Variants of a minibinder against a Streptomyces AfsR/SARP regulator

The target is an AfsR/SARP family transcriptional regulator from Streptomyces, possibly a single domain of it. Its binding site spans helices and loops, mixing charged side chains with nonpolar patches and exposed backbone.

Target sequence: MPDTHATGRAPHDANAPDDAGTSDDAAVEVRCLGDFSVTLQGTPVLKWRAGKARHLFQYLVMNRGRLMLREHLYEALWPGSEWTPTSSSLKVAMHALRQVLRTEPGGQGQPAVTIEYRDHGYILHADRVWVDAEEMERNLEVGALAERRGDTAAATAHYWQTVTLYRGEFLPGETTDWVAEQREWTRSTVLRALHRLRELALRDAEYAEATQYCRQILDVDPYQEEAYQTLMYVHGKRGELGSVKSWHDVCARRLSQGLDAQPAPRTRRLLDDALHGRLAPLM

Starting minibinder, 93 residues: SEKEKESAKIIKKIKKELEKKLKKIKKALKKVPDKAKDELRIEYYALLEEVAFVIHYLGGALGEFSEKTQNKLKDQQMEKLDKLMEKVEKAAQ

Predicted structure:
């Protein structure tokens, strides 16, 4: 695992005893990948009162159990704004959040989530929490361990679970530093799983699967040249030279339009090699 | 390989330079009036994401690009960041 982020529950402390093992077992289910959703003890949270209440919960749940000082919360949720000890923006957001967290499933039961104020900061408390982004990362780690011990079936299953949990980017629409960091992290995580799946499929000559993984890679990041190179290789091995050229041209067009860049020399060499019957194995 | 290791060092340097410029722009955004700030913040995070894509693009082709080519992509990104900085400074008047 690379660096932990400043908001960092990635990599998550998967050994924490208060976390749920599956979403079905969770008292608190949080989905941050794609459409944001929260379920508290089986009941979806449908309305967030103030615009910052949702984002405050998102930040706090990702840092659950930790004291988050007021200055940290202001920096994370109102970056670049001036604040003083008399500023009320955080208190207003916290009031709105506490209103949202009051739930009544089945009566007067204990709330699934509470927020404690202590010494200039806040701590979110919750038991049996499941977060999709944390589960995605755990599956990548477990898959990698399985692959290292030669258990390809288990590795493939865990890498695939990583991919299925990534239903879209992390917290779309939010424009803060901590979200941008998590978004990059989750994108990197799913791409690593997809590249492992691609490599395993190629090793076993499962070209239909390798092709599908490449398309999924390009849905996440259209500039991943290894995916284009794999598609060109597979079509080249099948003598489908029109498809080889088509994928090269798609690659070139996307790089030019999105990044004002050209394909790497390796991609051009692969086109030339495929067209002239000199196709070498991918490494 | 040795080419891939040298390319990775160049990419790391490029990343550091681009991130330094991004930090300066974010600091300057503090001086922009709140009602004008949102649009500039959206543009800032769009460029931050584009920088990440450029760095990943270079990393996917380690050893394939000369230092000159890698620096050309850095300079293209720096030009976009400089234009955003000008907008931010104008808005902060």
């Amino acid at each position: 695992m690379p660096d932990t982020h400043a908001t960092g529950r990635a990599p998550h402390d998967a050994n924490a005893p208060d976390d749920a093992g599956t979403s079905d077992d969770a008292a608190v289910e949080v989905r941050c990948l794609g459409d944001f959703s929260v379920t508290l003890q089986g009941t979806p949270v449908l309305k967030w009162r103030a615009g910052k209440a949702r984002h405050l919960f998102q930040y706090l749940v990702m840092n659950r159990g930790r004291l988050m000082l007021r200055e940290h919360l202001y920096e994370a949720l109102w970056p670049g704004s001036e604040w003083t000890p008399t500023s009320s923006s955080l208190k207003v957001a916290m009031h709105a959040l506490r209103q949202v967290l009051r739930t009544e499933p089945g009566g007067q039961g204990q709330p699934a989530v509470t927020i404690e104020y202590r010494d200039h900061g806040y701590i979110l408390h919750a038991d049996r929490v499941w977060v999709d982004a944390e589960e995605m990362e755990r599956n990548l780690e477990v898959g990698a361990l399985a692959e290292r011990r030669g258990d390809t079936a288990a590795a493939t299953a865990h890498y695939w679970q990583t991919v299925t949990l990534y239903r879209g980017e992390f917290l779309p629409g939010e424009t803060t530093d901590w979200v941008a960091e998590q978004r990059e992290w989750t994108r990197s995580t799913v791409l690593r799983a997809l590249h492992r799946l691609r490599e395993l499929a190629l090793r076993d000559a499962e070209y239909a699967e390798a092709t599908q993984y490449c398309r999924q890679i390009l849905d996440v990041d259209p500039y991943q040249e290894e995916a284009y190179q794999t598609l060109m290789y597979v079509h080249g091995k099948r003598g489908e030279l029109g498809s080889v050229k088509s994928w090269h041209d798609v690659c070139a067009r996307r790089l030019s339009q999105g990044l004002d860049a050209q394909p790497a020399p390796r991609t051009r060499r692969l086109l030339d090699d495929a067209l002239h019957g000199r196709l070498a194995p991918l490494m | 390989s040795e080419k891939e290791k040298e390319s990775a060092k160049i990419i790391k340097k490029i990343k550091k330079e681009l991130e330094k410029k991004l930090k300066k722009i974010k600091k300057a955004l503090k001086k922009v009036p709140d009602k004008a700030k949102d649009e500039l913040r959206i543009e800032y995070y769009a460029l931050l994401e584009e920088v990440a894509f450029v760095i990943h693009y270079l990393g996917g082709a380690l050893g394939e690009f000369s230092e000159k080519t890698q620096n050309k992509l850095k300079d293209q990104q720096m030009e976009k960041l400089d234009k955003l900085m000008e907008k931010v400074e104008k808005a902060a008047q």

The binder's second helix runs from target Thr175 and Asp177, past Arg187 and Tyr223, to Leu259, and the following loop meets target Ala264 and Arg266. All structures and binding effects here are computed predictions rather than measurements. Each trial is compared with the parent sequence, meaning the best design up to that point.

Trial 1 makes E64D/Q76Y. Binder Glu64, in the loop, hydrogen-bonds to the backbone of target Arg266 and forms a salt bridge with Arg269, while Gln76 in the third helix grazes target Leu259 and Asp260. The pair is predicted to weaken binding greatly and is dropped. The variant cannot be placed reliably on the target. Aspartate may be too short to keep the glutamate's contacts, but the tyrosine could also contribute.

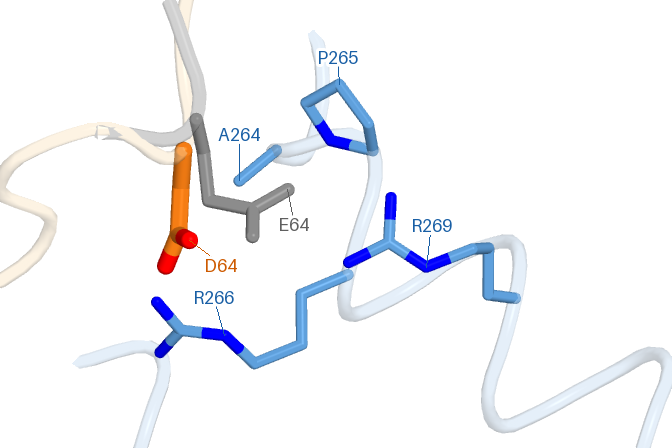
E64D, overlaid on the parent's pose near target Ala264, Arg266 and Arg269, with the old side chain gray, the new one orange and target residues blue. Here and below, any dashes link polar atoms that lie close in one sampled model; the discussion ignores those that don't recur across predictions.

Trial 2, E39K, reverses a charge on the second helix, where Glu39 has no lasting contact with the target. Predicted binding is essentially unchanged, and the parent sequence stays. The lysine also finds no steady partner, which probably explains the tolerance.

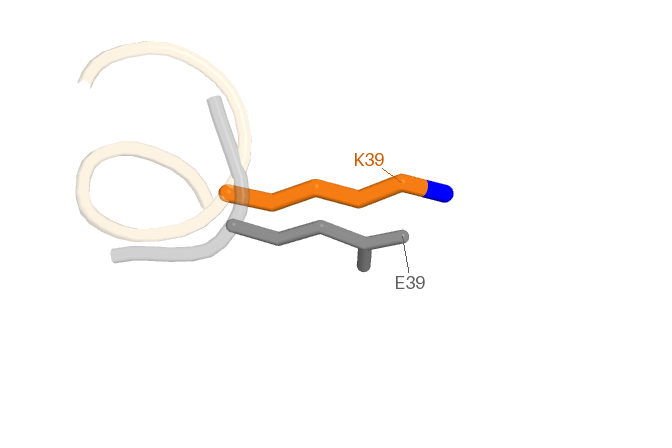
E39K, with no target residue near enough to be drawn.

Trial 3 combines K30R/Y57I. Lys30 in the first helix rests against target Gly80. Tyr57 in the second lies against target Glu225, Leu255, Leu259 and Ala261 and hydrogen-bonds to the Gln262 backbone. These mutations are predicted to weaken binding sharply, and neither is kept. No dependable bound structure emerges. Isoleucine lacks tyrosine's reach and hydroxyl, a plausible cost that cannot be separated from the effect of K30R.

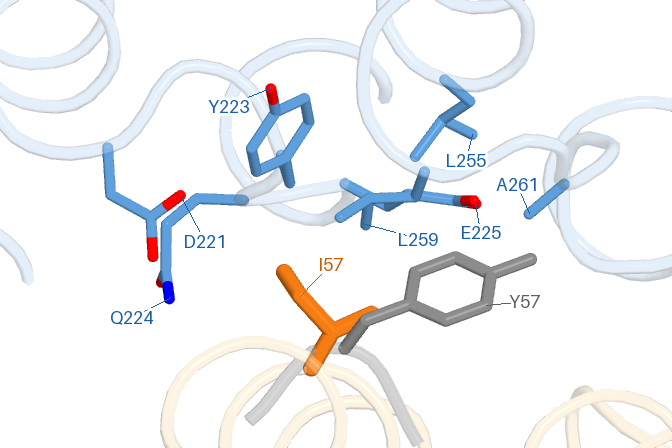
Y57I, overlaid on the parent's pose among target Glu225, Leu255, Leu259 and Ala261.

Trial 4 tests F65I in the binder loop, where Phe65 leans on target Ala264. This mutation alone is predicted to weaken binding greatly and is set aside. The modeled placement is uncertain, but the result suggests that a branched aliphatic side chain cannot replace the flat ring, although both are hydrophobic.

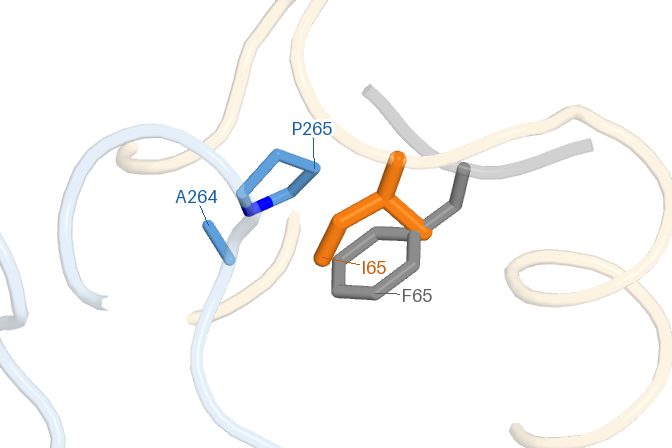
F65I beside target Ala264 and Pro265.

Trial 5 makes Y57H/A61S, replacing the tyrosine on the target's Leu255 and Leu259 patch and a loop alanine that brushes target Ala264. Predicted binding stays about level, so the parent sequence is retained. His57 still contacts both leucines and hydrogen-bonds to target Glu225, while Ser61 only skims Glu225 and Ala264. Binder Val54, Leu73 and Lys80 gain contacts with target Leu259, Ala261 and Asp260, respectively, perhaps offsetting the smaller ring.

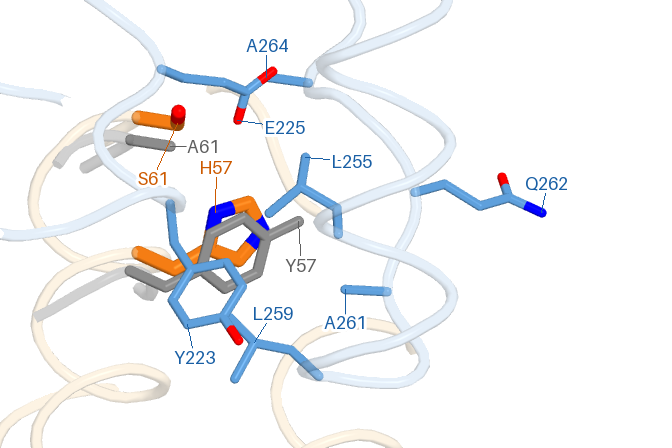
Y57H/A61S with target Glu225, Leu255, Leu259 and Ala264.

Trial 6 introduces L62F/F65I in the loop. Leu62 has no persistent target contact, whereas Phe65 meets target Ala264. The combination is predicted to weaken binding and is not carried forward. Its bound geometry is unresolved. The loss is milder than with F65I alone, so the new phenylalanine may compensate in part, though no contacts show how.

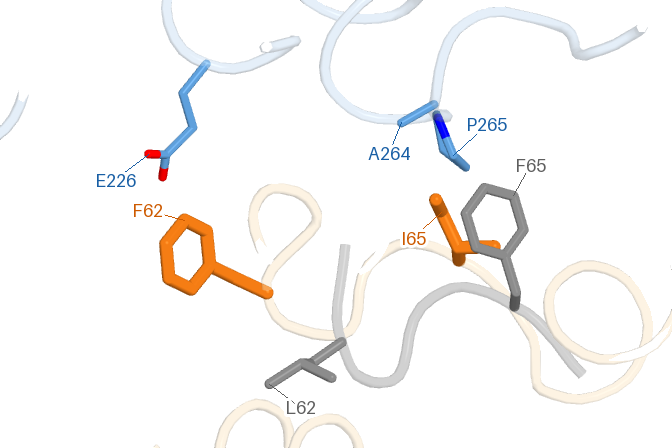
L62F/F65I near target Glu226, Ala264 and Pro265.

In trial 7, F53M replaces a second-helix ring nestled against target Arg187, Asp221 and Tyr223. Methionine is predicted to weaken binding severely, and Phe53 stays. The variant has no trustworthy placement. A flexible chain probably substitutes poorly for a rigid aromatic face, which suits arginine and tyrosine neighbors.

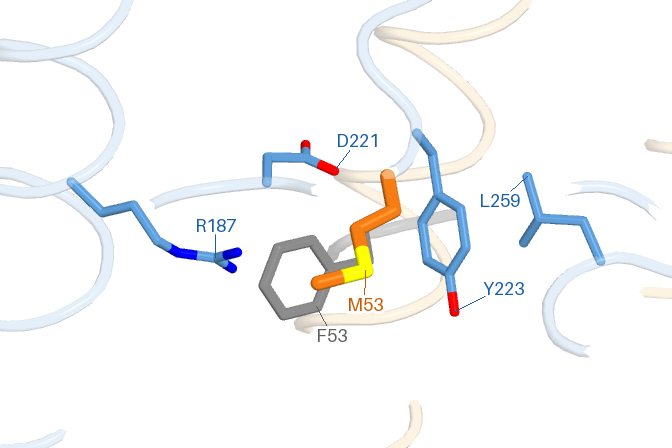
F53M among target Arg187, Asp221, Tyr223 and Leu259.

Trial 8, K30R/L62Y, alters the lysine touching target Gly80 and the loop leucine with no regular partner. Together they are predicted to weaken binding greatly, and both are discarded. There is no reliable complex to explain why. K30R also appears in trial 3, which casts suspicion on it, but neither trial isolates it.

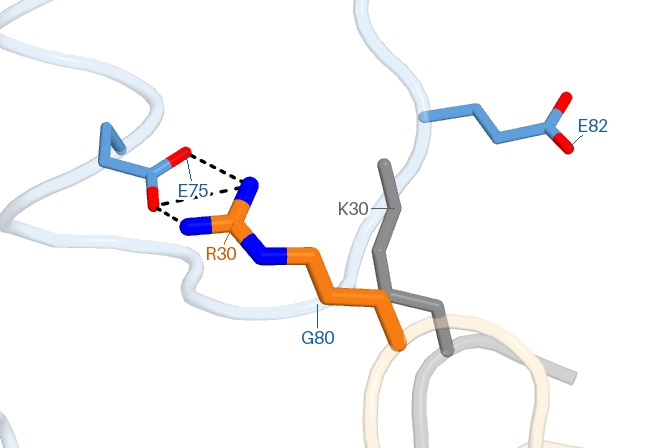
K30R near target Glu75, Gly80 and Glu82.

Trial 9 makes H56N in the second helix, where His56 hydrogen-bonds to target Glu184. The mutation is predicted to strengthen binding and enters the parent sequence. Asn56 keeps that bond, and binder Leu73 gains contact with target Ala261. The smaller amide may let the helices settle more favorably while serving the same polar role.

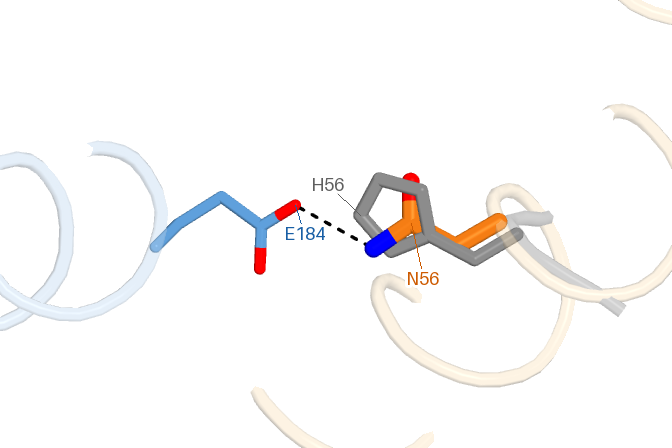
H56N beside target Glu184.

Trial 10 applies E50R/Q76K. Glu50 in the second helix makes only glancing contact with target Gly258 and Leu259, as Gln76 does with Leu259 and Asp260. The pair is predicted to strengthen binding greatly, and both mutations are carried forward. Arg50 hydrogen-bonds to the backbone of target Gly258, lies along Leu259 and forms a salt bridge with Asp260. Lys76 bonds to the Asp260 backbone, while binder Tyr57 loses contact with target Glu225. Positive charge likely suits this acidic loop, although the share due to each mutation is unknown.

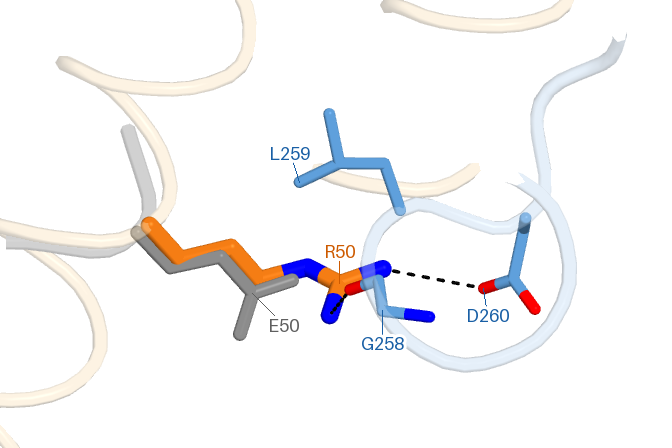
E50R with target Gly258, Leu259 and Asp260.

Trial 11 makes V54L/A61N. Val54 in the second helix sits against target Leu259, and Ala61 lightly touches target Ala264. This variant is predicted to strengthen binding and becomes the parent sequence. Asn61 hydrogen-bonds to target Glu225, whereas Leu54 only grazes Leu259 and binder Lys76 loses its backbone bond to Asp260. The new polar contact may outweigh those losses, but the mutations are not tested separately.

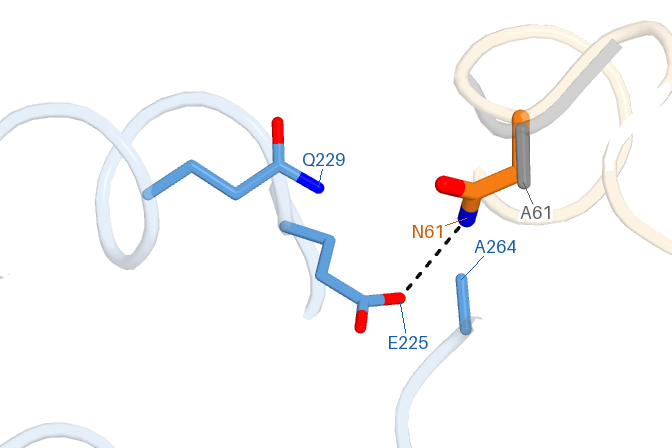
A61N near target Glu225, Gln229 and Ala264.

Trial 12 tests E49Y in the second helix. Glu49 forms a salt bridge with target Arg187 but also sits near the like charge of target Glu169. Tyrosine is predicted to weaken binding, so glutamate remains. Tyr49 contacts target Ala180 and Arg183 and hydrogen-bonds to the latter. The salt bridge appears to be worth more than these contacts and the relief of repulsion.

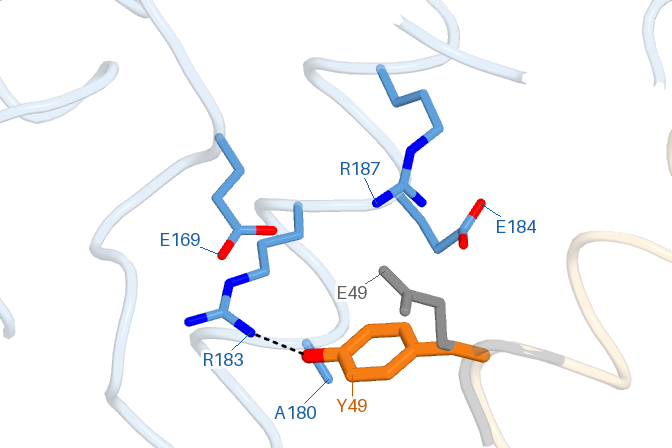
E49Y among target Glu169, Ala180, Arg183 and Arg187.

In trial 13, R41K shortens a second-helix residue that lies against target Pro79 and hydrogen-bonds to the backbone and side chain of Thr175. There is little change in predicted binding, and the mutation is not adopted. Lys41 merely brushes Pro79, while binder Tyr57 regains a hydrogen bond to target Glu225. Either the arginine's bonds contribute little, or the regained bond balances their loss.

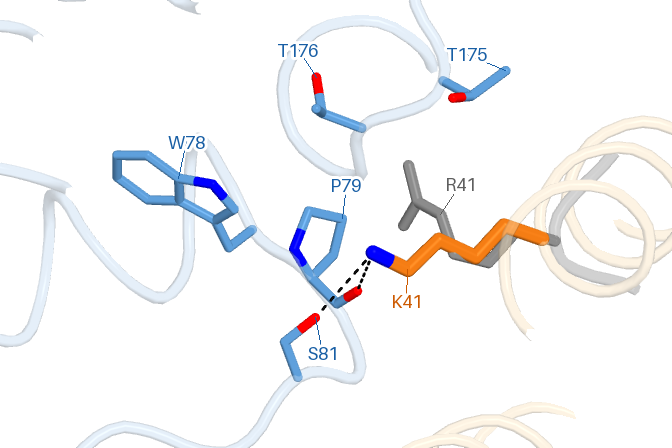
R41K near target Pro79, Thr175 and Thr176.

Trial 14 makes E64H. Binder Glu64 touches target Ala264 and Arg266, bonds to the Arg266 backbone and pairs with Arg269. Histidine is predicted to weaken binding greatly and is rejected. It still rests against Arg266 but makes neither the hydrogen bond nor the salt bridge. Together with trial 1, this suggests that the position needs both negative charge and glutamate's length, though aspartate is not tested alone.

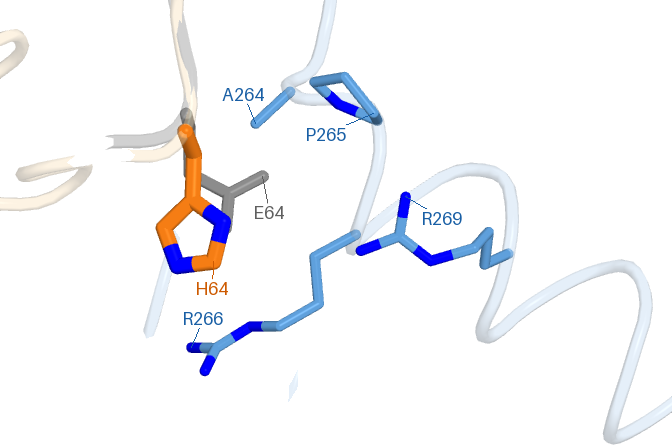
E64H with target Ala264, Pro265, Arg266 and Arg269.

The best design overall comes from trial 11 and carries E50R/V54L/H56N/A61N/Q76K. These mutations are together predicted to strengthen binding greatly over the start, and the interface is modeled with confidence.

Final sequence: SEKEKESAKIIKKIKKELEKKLKKIKKALKKVPDKAKDELRIEYYALLERVAFLINYLGGNLGEFSEKTQNKLKDKQMEKLDKLMEKVEKAAQ

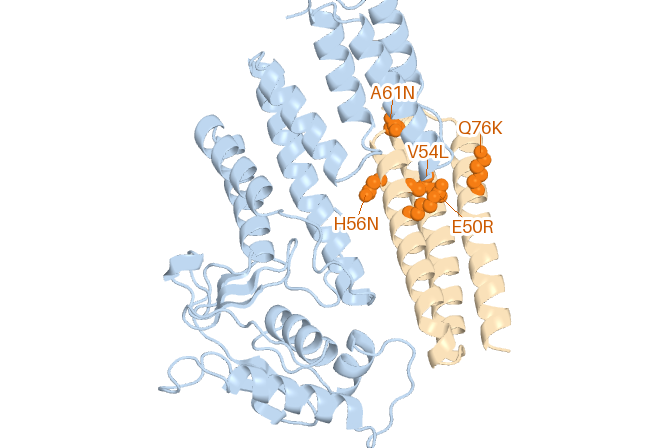
The whole final complex, with the target pale blue, the binder pale orange and side chains that differ from the start as orange spheres.

The predictions favor a binder with aromatic side chains at the interface: Phe53 against target Arg187 and Tyr223, Phe65 against Ala264 and Pro265, and a ring at position 57 against Leu255 and Leu259, where histidine is tolerated alongside A61S. Around these they favor matched charges, with binder Glu64 facing target Arg269, Glu49 facing Arg187, and the Arg50 and Lys76 pair facing Asp260. Asparagine is favored at binder position 56 and, together with Leu54, at position 61 near target Glu225. Binder Lys26 and Tyr45 engage target Asp177 in the models but remain untested.

Lysine is tolerated at binder positions 39 and 41. The predictions disfavor replacing the rings at 53 and 65 with methionine and isoleucine, respectively, or removing the negative charge at 49 or 64. K30R, Y57I, L62Y, E64D and Q76Y also warrant caution, although their predicted losses are seen only in combinations.